Q: What is the starting design, and how does it sit on its target?
The target, a Fusarium protein listed as "Chromosome 1, complete genome": MSPLDAFYSDAASFAKTGLDLINPDRAVVVWFMNNTDQELTWSDSGVDHGERSQLAPDTIAPRQWGKWALESCGFETGCEGWMTWVFNDGTKVELGYDNPYYGSNSYSCSVGSSSYTINREGGDGNVTLVKFILNQN
The 80-residue minibinder: SLEEFIEKLEEVAEKYGLEFDVIKGENHIFVFLSKDPDSFILVSIKGERVYFYAFDEEKTELMKEVAEEVLEIVEEYLNQ

A model of the two together, with the target as the first chain:
Amino acid sequence: MSPLDAFYSDAASFAKTGLDLINPDRAVVVWFMNNTDQELTWSDSGVDHGERSQLAPDTIAPRQWGKWALESCGFETGCEGWMTWVFNDGTKVELGYDNPYYGSNSYSCSVGSSSYTINREGGDGNVTLVKFILNQN
Amino acid sequence: SLEEFIEKLEEVAEKYGLEFDVIKGENHIFVFLSKDPDSFILVSIKGERVYFYAFDEEKTELMKEVAEEVLEIVEEYLNQ
């Protein structure tokens, strides 16, 4: 039997069962809205310690959410990642997220054209949800 | 099997009218069962470990039932 590790977020208290749940060290669940008419394509990503590949969708269709997570699986390791996405016209969208073992969470988001705006919502806490919303101006 | 596990999760999503999304990598799988961005279950499969996350800002009975069914399926998978 493989060991089961289950993480509760602020919302998970309603779902507690008879399982012994191990509080996660760190996790950032990401929801990224592509509120534009163009497809976003993953271009590059990285993890600060280089120990984990970052799993995310290859593309995010127009007017759809992309979803993924960063999880701490190492000893005293935070969840830190960054990604670059590109439109077909070469415009870059850059995301950064850091849920460190010590200190406060931090995030960044930018887009390489004034035709678009990107904003962040949420992301506070050890196991948390952050939303990035990319809009066409 | 892993395939049967994911199929059972999809059946839960269908039962409750949730969106079902799977992102597969070489040694890592994310499975989302989602009502909306503020109400969803994430099952993360990394090798021999399964991680469970439940986000439900409104703390609905619907998502509680979903979470309970998903956890039962996770337990069955891990007992194989």
């Amino acid at each position: 039997m493989s060991p089961l590790d289950a993480f509760y977020s602020d919302a998970a208290s309603f779902a507690k069962t008879g399982l012994d749940l191990i509080n996660p060290d760190r996790a950032v669940v990401v929801w990224f809205m592509n509120n534009t008419d163009q497809e976003l394509t993953w271009s590059d990503s990285g993890v600060d310690h280089g120990e984990r590949s970052q799993l995310a969708p290859d593309t995010i269709a127009p007017r759809q959410w992309g979803k993924w997570a960063l999880e701490s699986c190492g000893f005293e390791t935070g969840c830190e990642g960054w990604m670059t996405w590109v439109f077909n016209d070469g415009t870059k969208v850059e995301l950064g997220y850091d849920n460190p073992y010590y200190g406060s969470n931090s995030y960044s988001c930018s887009v390489g054209s004034s035709s678009y705006t990107i904003n962040r919502e949420g992301g506070d806490g050890n196991v948390t949800l952050v939303k990035f919303i990319l809009n066409q101006n | 099997s892993l395939e049967e596990f994911i199929e059972k999760l999809e059946e839960v999503a269908e039962k409750y009218g949730l969106e079902f999304d799977v992102i597969k990598g070489e040694n890592h799988i994310f499975v989302f069962l989602s009502k909306d961005p503020d109400s969803f279950i994430l099952v993360s499969i990394k090798g021999e470990r399964v991680y469970f996350y439940a986000f439900d800002e409104e703390k609905t009975e619907l998502m509680k039932e979903v979470a309970e069914e998903v956890l039962e399926i996770v337990e069955e998978y891990l007992n194989q």

A: Every structure and binding effect here is computed, not measured. The binder lays its four-stranded sheet against the target. Binder F30, F32, F40, Y53 and F55 cover a largely nonpolar surface including target V29, W31, L55 and L129. Binder E19 and D21 pair with target K67, and binder D38 with target K131. Each step alters the parent, meaning the best design so far.

Q: Binder D38 has that salt bridge, E48 has no steady contact, and F52 grazes target A15. With D38M+E48Q+F52K, would the binder hold on more firmly?

A: No, far less firmly, by prediction. No reliable pose emerges. Methionine cannot keep the salt bridge, which may contribute.

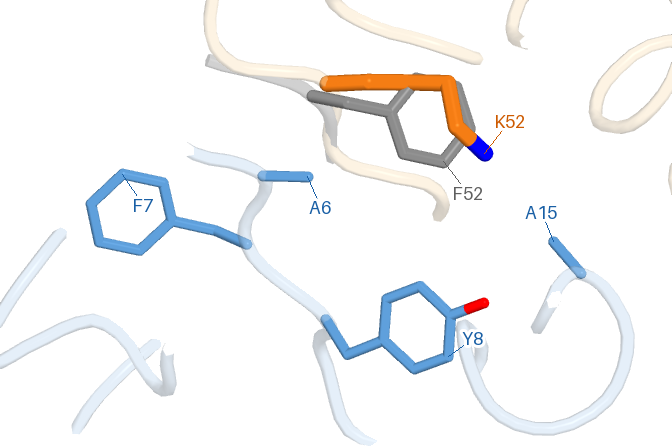
F52K overlaid on the parent's pose near target Y8 and A15, with the old side chain gray, the new orange and target residues blue. These views use one predicted model apiece and draw its polar contacts as dashes; the text follows the consensus of the predictions, so the two can differ.

Q: Binder Y51 brushes target E71 and C73, while Y53 packs on target A27, E71 and V127 and hydrogen-bonds to E71. Is Y51R+Y53K stronger or weaker than the parent?

A: Much weaker in the model, with no dependable placement. Lysine may be a poor substitute for a ring on this partly nonpolar patch.

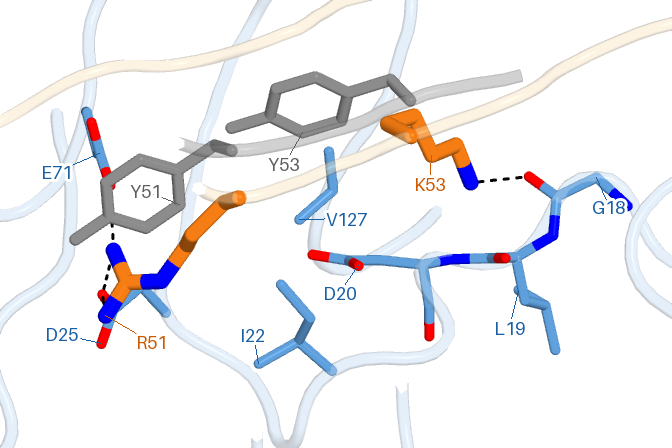
Y51R and Y53K with target residues including E71 and V127.

Q: Binder I23 rests on target L55, A56 and P57, and F55 on target V29, T128 and L129; A67 has no steady partner. What would you expect from I23F+F55W+A67L?

A: Probably much weaker binding, and the pose is uncertain. All three side chains grow, so crowding is plausible.

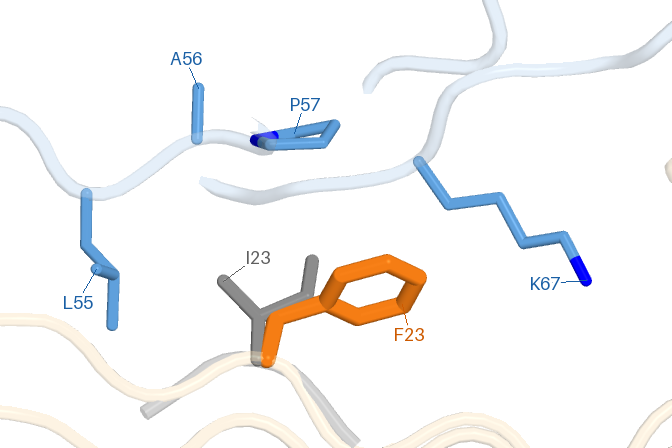
I23F overlaid on the parent's pose beside target L55, A56 and P57.

Q: Binder I29 grazes target L55, A54 shares a backbone hydrogen bond with target A12, and E75 has no steady contact. Is I29T+A54V+E75K worth it?

A: Probably, yes. A gain is predicted, and this becomes the parent. The pose shifts: binder V54 packs on target F7 and Y8, K75 on target L19, and F52 on target L21, while T29 stays marginal. The extra packing may explain the gain.

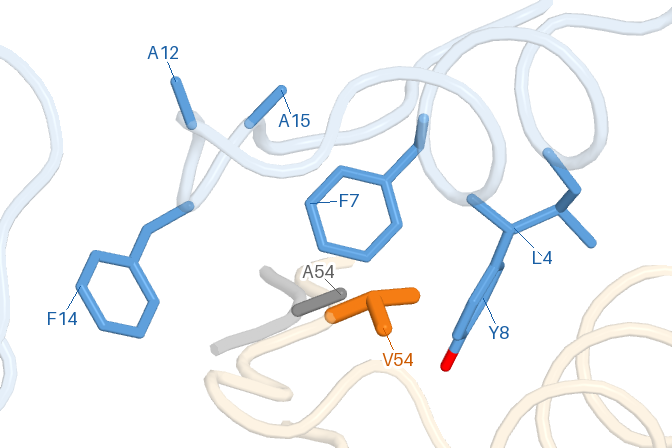
A54V with target residues including F7, Y8 and A12.

Q: Binder H28 touches target L55 and hydrogen-bonds to target E71; F40 packs on target V29, W31 and L129. Does H28K+F40H weaken binding?

A: No, it is predicted to strengthen it, and both carry forward. Binder K28 keeps its packing and adds a salt bridge to target E51 and a hydrogen bond to target S53's backbone. Binder H40 still packs on target W31 and L129, and now hydrogen-bonds to W31. Either set of polar bonds could be responsible.

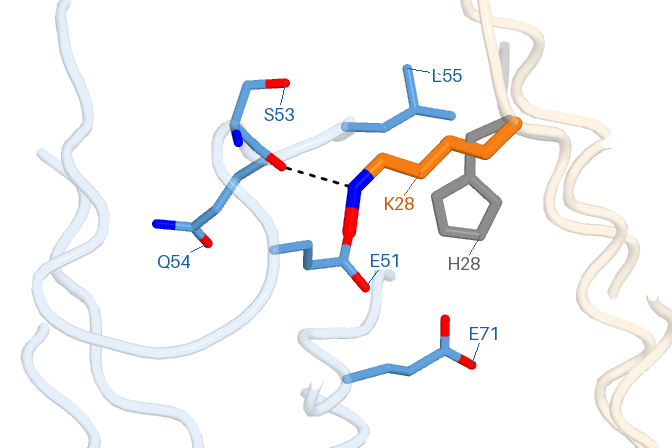
H28K near target E51, S53, L55 and E71.

Q: Binder Y53 now also touches target N23 and P24, and M63 grazes target Y8. Would Y53E+M63L grip more firmly?

A: No, the predicted grip is far weaker, without a trustworthy pose. Glutamate removes the ring and would put negative charge beside target E71, a likely mismatch.

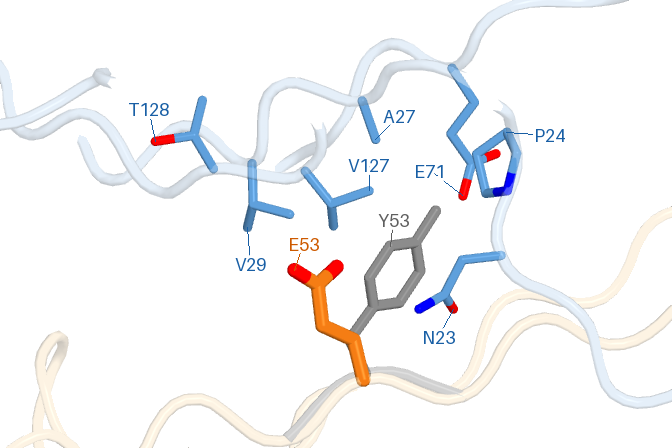
Y53E overlaid on the parent's pose near target A27, E71 and V127.

Q: Binder I23 still lies on target L55, A56 and P57, and Y51 on target I22, N23, P24 and E71. Is I23N+Y51R stronger or weaker?

A: Stronger, by prediction, making it the new parent. Binder N23 hydrogen-bonds to the backbone of target L55 and K67. Binder R51 forms salt bridges with target E51 and E71, and K28 gains one with E71, while K46 loses its bridges to both. Arginine seems to suit this acidic pair, which casts suspicion on Y53K in the earlier Y51R variant, though that had a different parent.

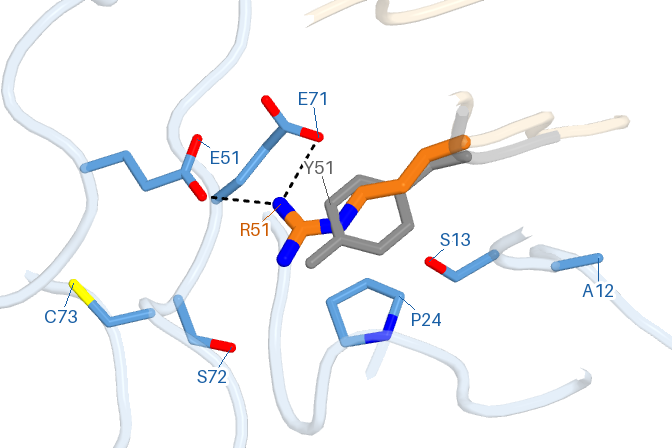
Y51R with target S13, P24, E51 and E71.

Q: Binder P37 packs on target W31, W65 and K131; E48 packs on target K16 and bonds to its backbone. What should P37E+E48D do?

A: Probably nothing to predicted binding, so the parent stays. Both keep the same contacts, and a backbone bond needs no particular side chain.

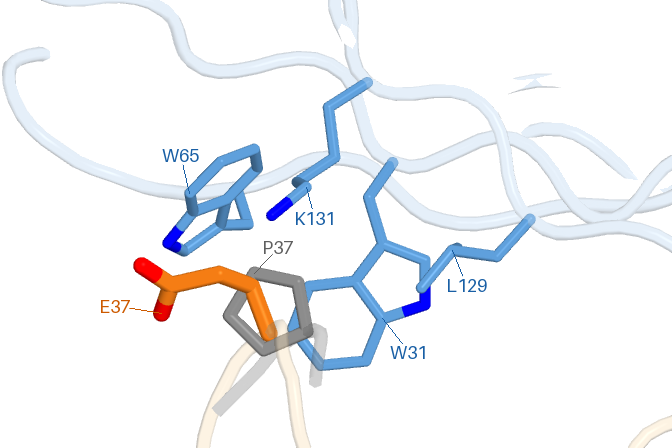
P37E beside target W31, W65 and K131.

Q: Binder G25 only brushes target L55, and K46 target E51. Is G25R+K46G worthwhile?

A: Probably not; predicted binding falls sharply and no pose is convincing. Such faint contacts don't explain it. Removing a loop glycine and putting one in a strand might disturb the fold.

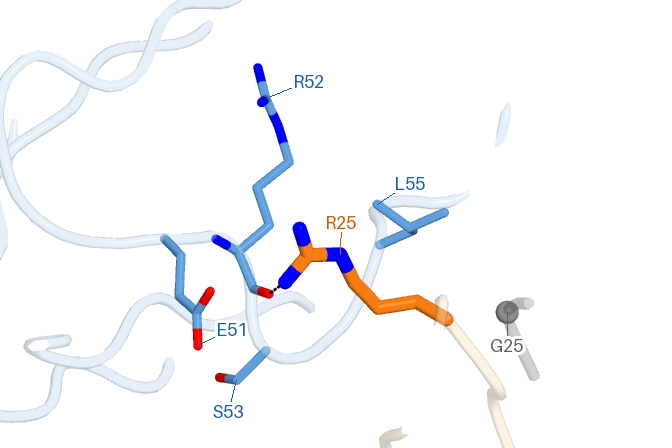
G25R near target E51, R52, S53 and L55.

Q: Binder K28 bridges target E51 and E71 and bonds to target S53. P37 is as before, and L78 packs on target F14 and K16. Does K28H+P37M+L78I weaken binding?

A: Yes, the model says it does. Binder H28 retains only packing on target L55 and a hydrogen bond to target E71. Binder M37 keeps proline's contacts, and I78 loses target K16. Giving up lysine's salt bridges is a plausible cause.

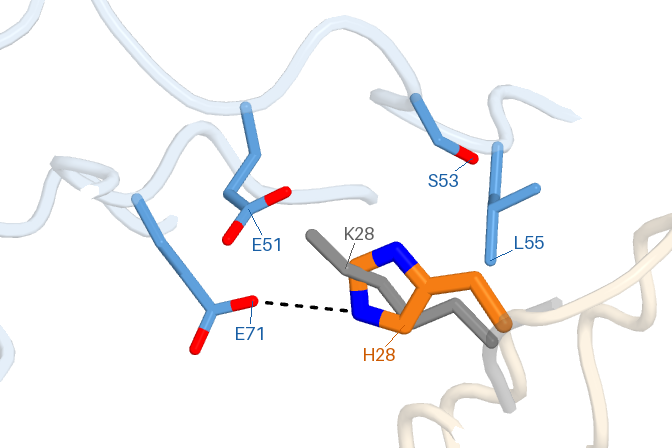
K28H with target E51, S53, L55 and E71.

Q: Binder F32 packs on target K67 and W68, and V54 now just skims target S9 and D10. Would F32V+V54I hold more firmly?

A: No, much less firmly in the prediction, which finds no reliable pose. Valine may be too short to cover what the ring covers.

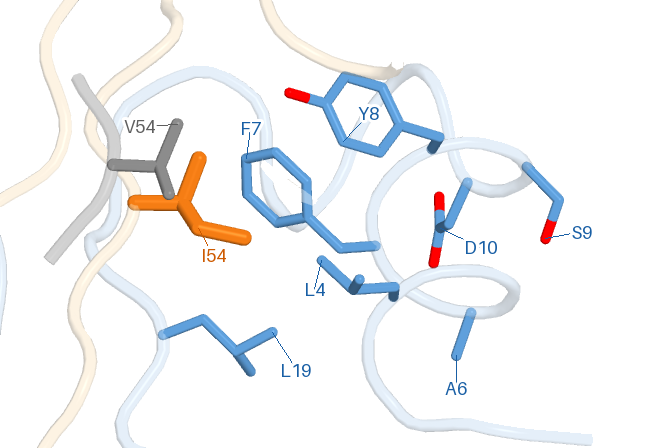
V54I with target residues including S9 and D10.

Q: Neither binder A67 nor Y77 has a steady contact. Is A67T+Y77N stronger or weaker?

A: Neither; it is modelled as about on par, and the parent stays. Binder T67 reaches target F7 and Y8, while N77 remains unengaged. An added contact need not bring a gain.

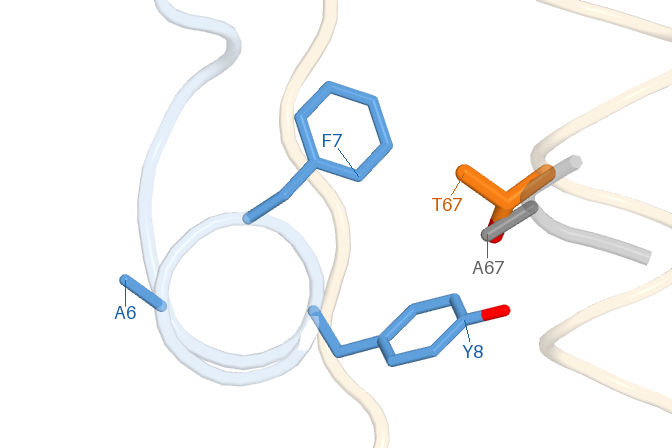
A67T beside target A6, F7 and Y8.

Q: Binder K28 has its two salt bridges, and V50 pairs its backbone with target F14. What do you expect of K28Y+V50T?

A: Probably a large loss of binding. The pose shifts, binder Y28 touches only target L55, and T50 merely grazes target D20 and L21. Binder N23 also loses its backbone bonds. As with histidine, a ring at 28 seems unable to replace lysine's charge, though the lost strand pairing may matter too.

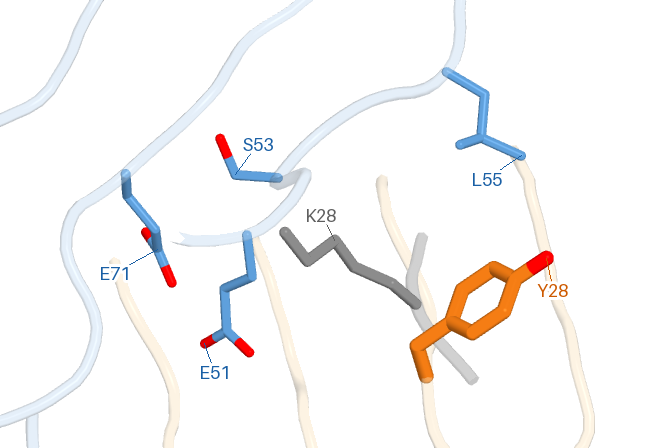
K28Y with target E51, S53, L55 and E71.

Q: Binder F30 packs on target L55, W68, A69 and E71, and V50 still pairs with target F14. Is F30N+V50T worth trying?

A: Probably not; a steep drop is predicted, with no settled pose. Small, polar asparagine likely covers this patch poorly, but V50T appears in both of these weakened variants and could share the blame.

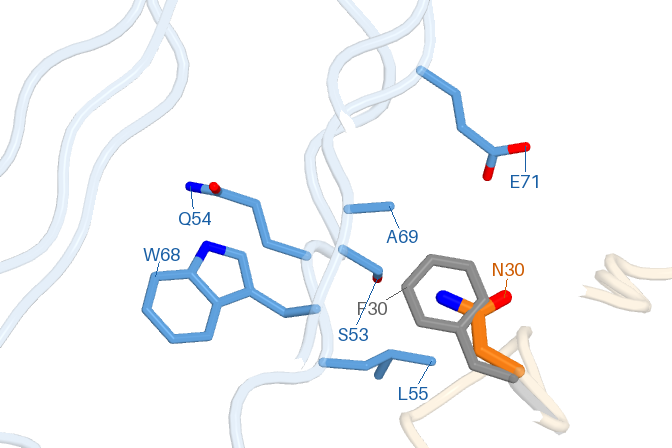
F30N overlaid on the parent's pose near target L55, W68 and A69.

Q: Binder D38 pairs with target K131, and F55 packs on target V29, T128 and L129. Does D38H+F55A weaken binding?

A: Yes, greatly, by prediction, and the placement is uncertain. Removing both a negative charge and a large nonpolar side chain probably costs two anchors.

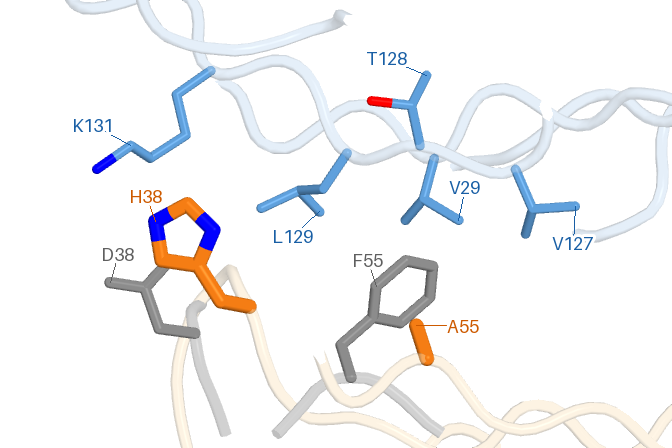
F55A and D38H with target V29, L129 and K131.

Q: Binder Y53 packs on target A11, P24, A27 and V127 and hydrogen-bonds to target E71. Binder L71 touches target L4 and F14, and L78 target F14 and K16. Would Y53F+L71F+L78D bind more firmly?

A: No, far less firmly in the model. The pose shifts. Binder F53 lacks the hydroxyl that bonds to target E71, F71 keeps leucine's partners, and D78 loses target F14. Either loss could account for it.

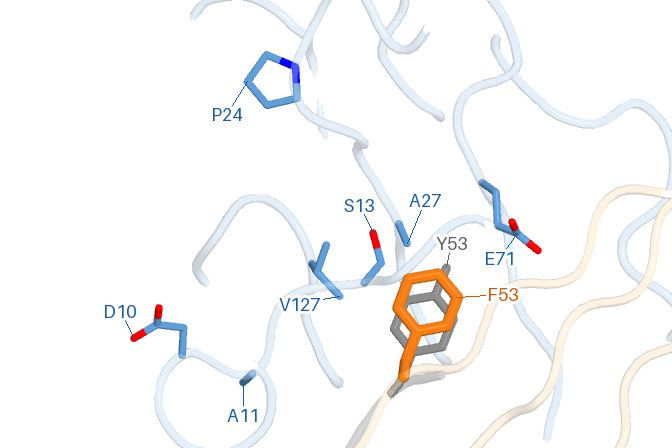
Y53F near target A27, E71 and V127.

Q: Binder F55 sits on target V29, T128 and L129, while K59 now has no steady contact. Is F55I+K59W stronger or weaker?

A: Much weaker, as predicted. Binder I55 touches target V29, V127 and L129, and W59 finds no steady partner. The pose shifts, costing hydrogen bonds from binder N23 and K28. With tryptophan and alanine also faring badly, phenylalanine may be the best fit, although none was tried alone.

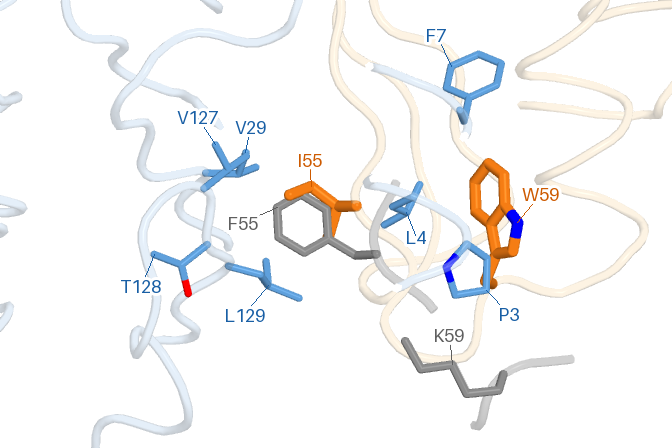
F55I and K59W with target residues including V29, V127 and L129.

Q: Which design comes out best?

A: The one carrying I23N+H28K+I29T+F40H+Y51R+A54V+E75K. It is predicted to bind far better than the start, with a confidently modelled interface.
Its sequence: SLEEFIEKLEEVAEKYGLEFDVNKGENKTFVFLSKDPDSHILVSIKGERVRFYVFDEEKTELMKEVAEEVLEIVKEYLNQ

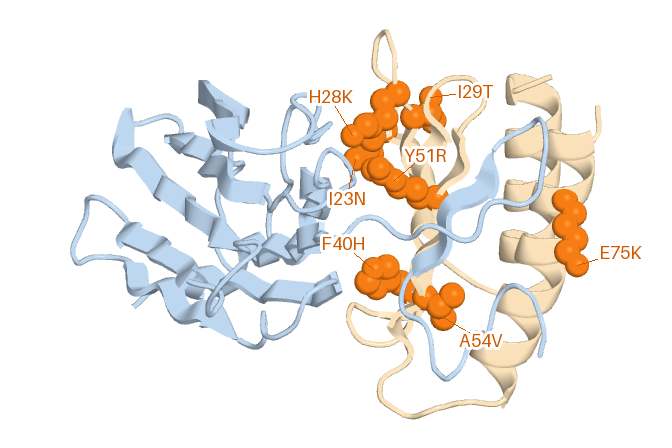
The final complex, target pale blue and binder pale orange, with side chains that differ from the start as orange spheres.

Q: What does this target want from a binder?

A: The predictions favor aromatic side chains at binder 30, 32 and 55 over target L55, W68, V29 and L129, and tyrosine at 53 to both pack and bond to target E71. They favor long, positive residues at binder 28 and 51 facing target E51 and E71, and acidic ones at 19, 21 and 38 facing target K67 and K131. Binder N23 and H40 supply hydrogen bonds, the backbone at binder 48, 50 and 52 pairs with target K16, F14 and A12, and binder L71, V74 and L78 cover target F14.

The predictions argue against charge at binder 53, rings at 28, shrinking the phenylalanines at 30, 32 or 55, and losing the acid at 38. Since substitutions always came in groups, each single-position preference remains an inference.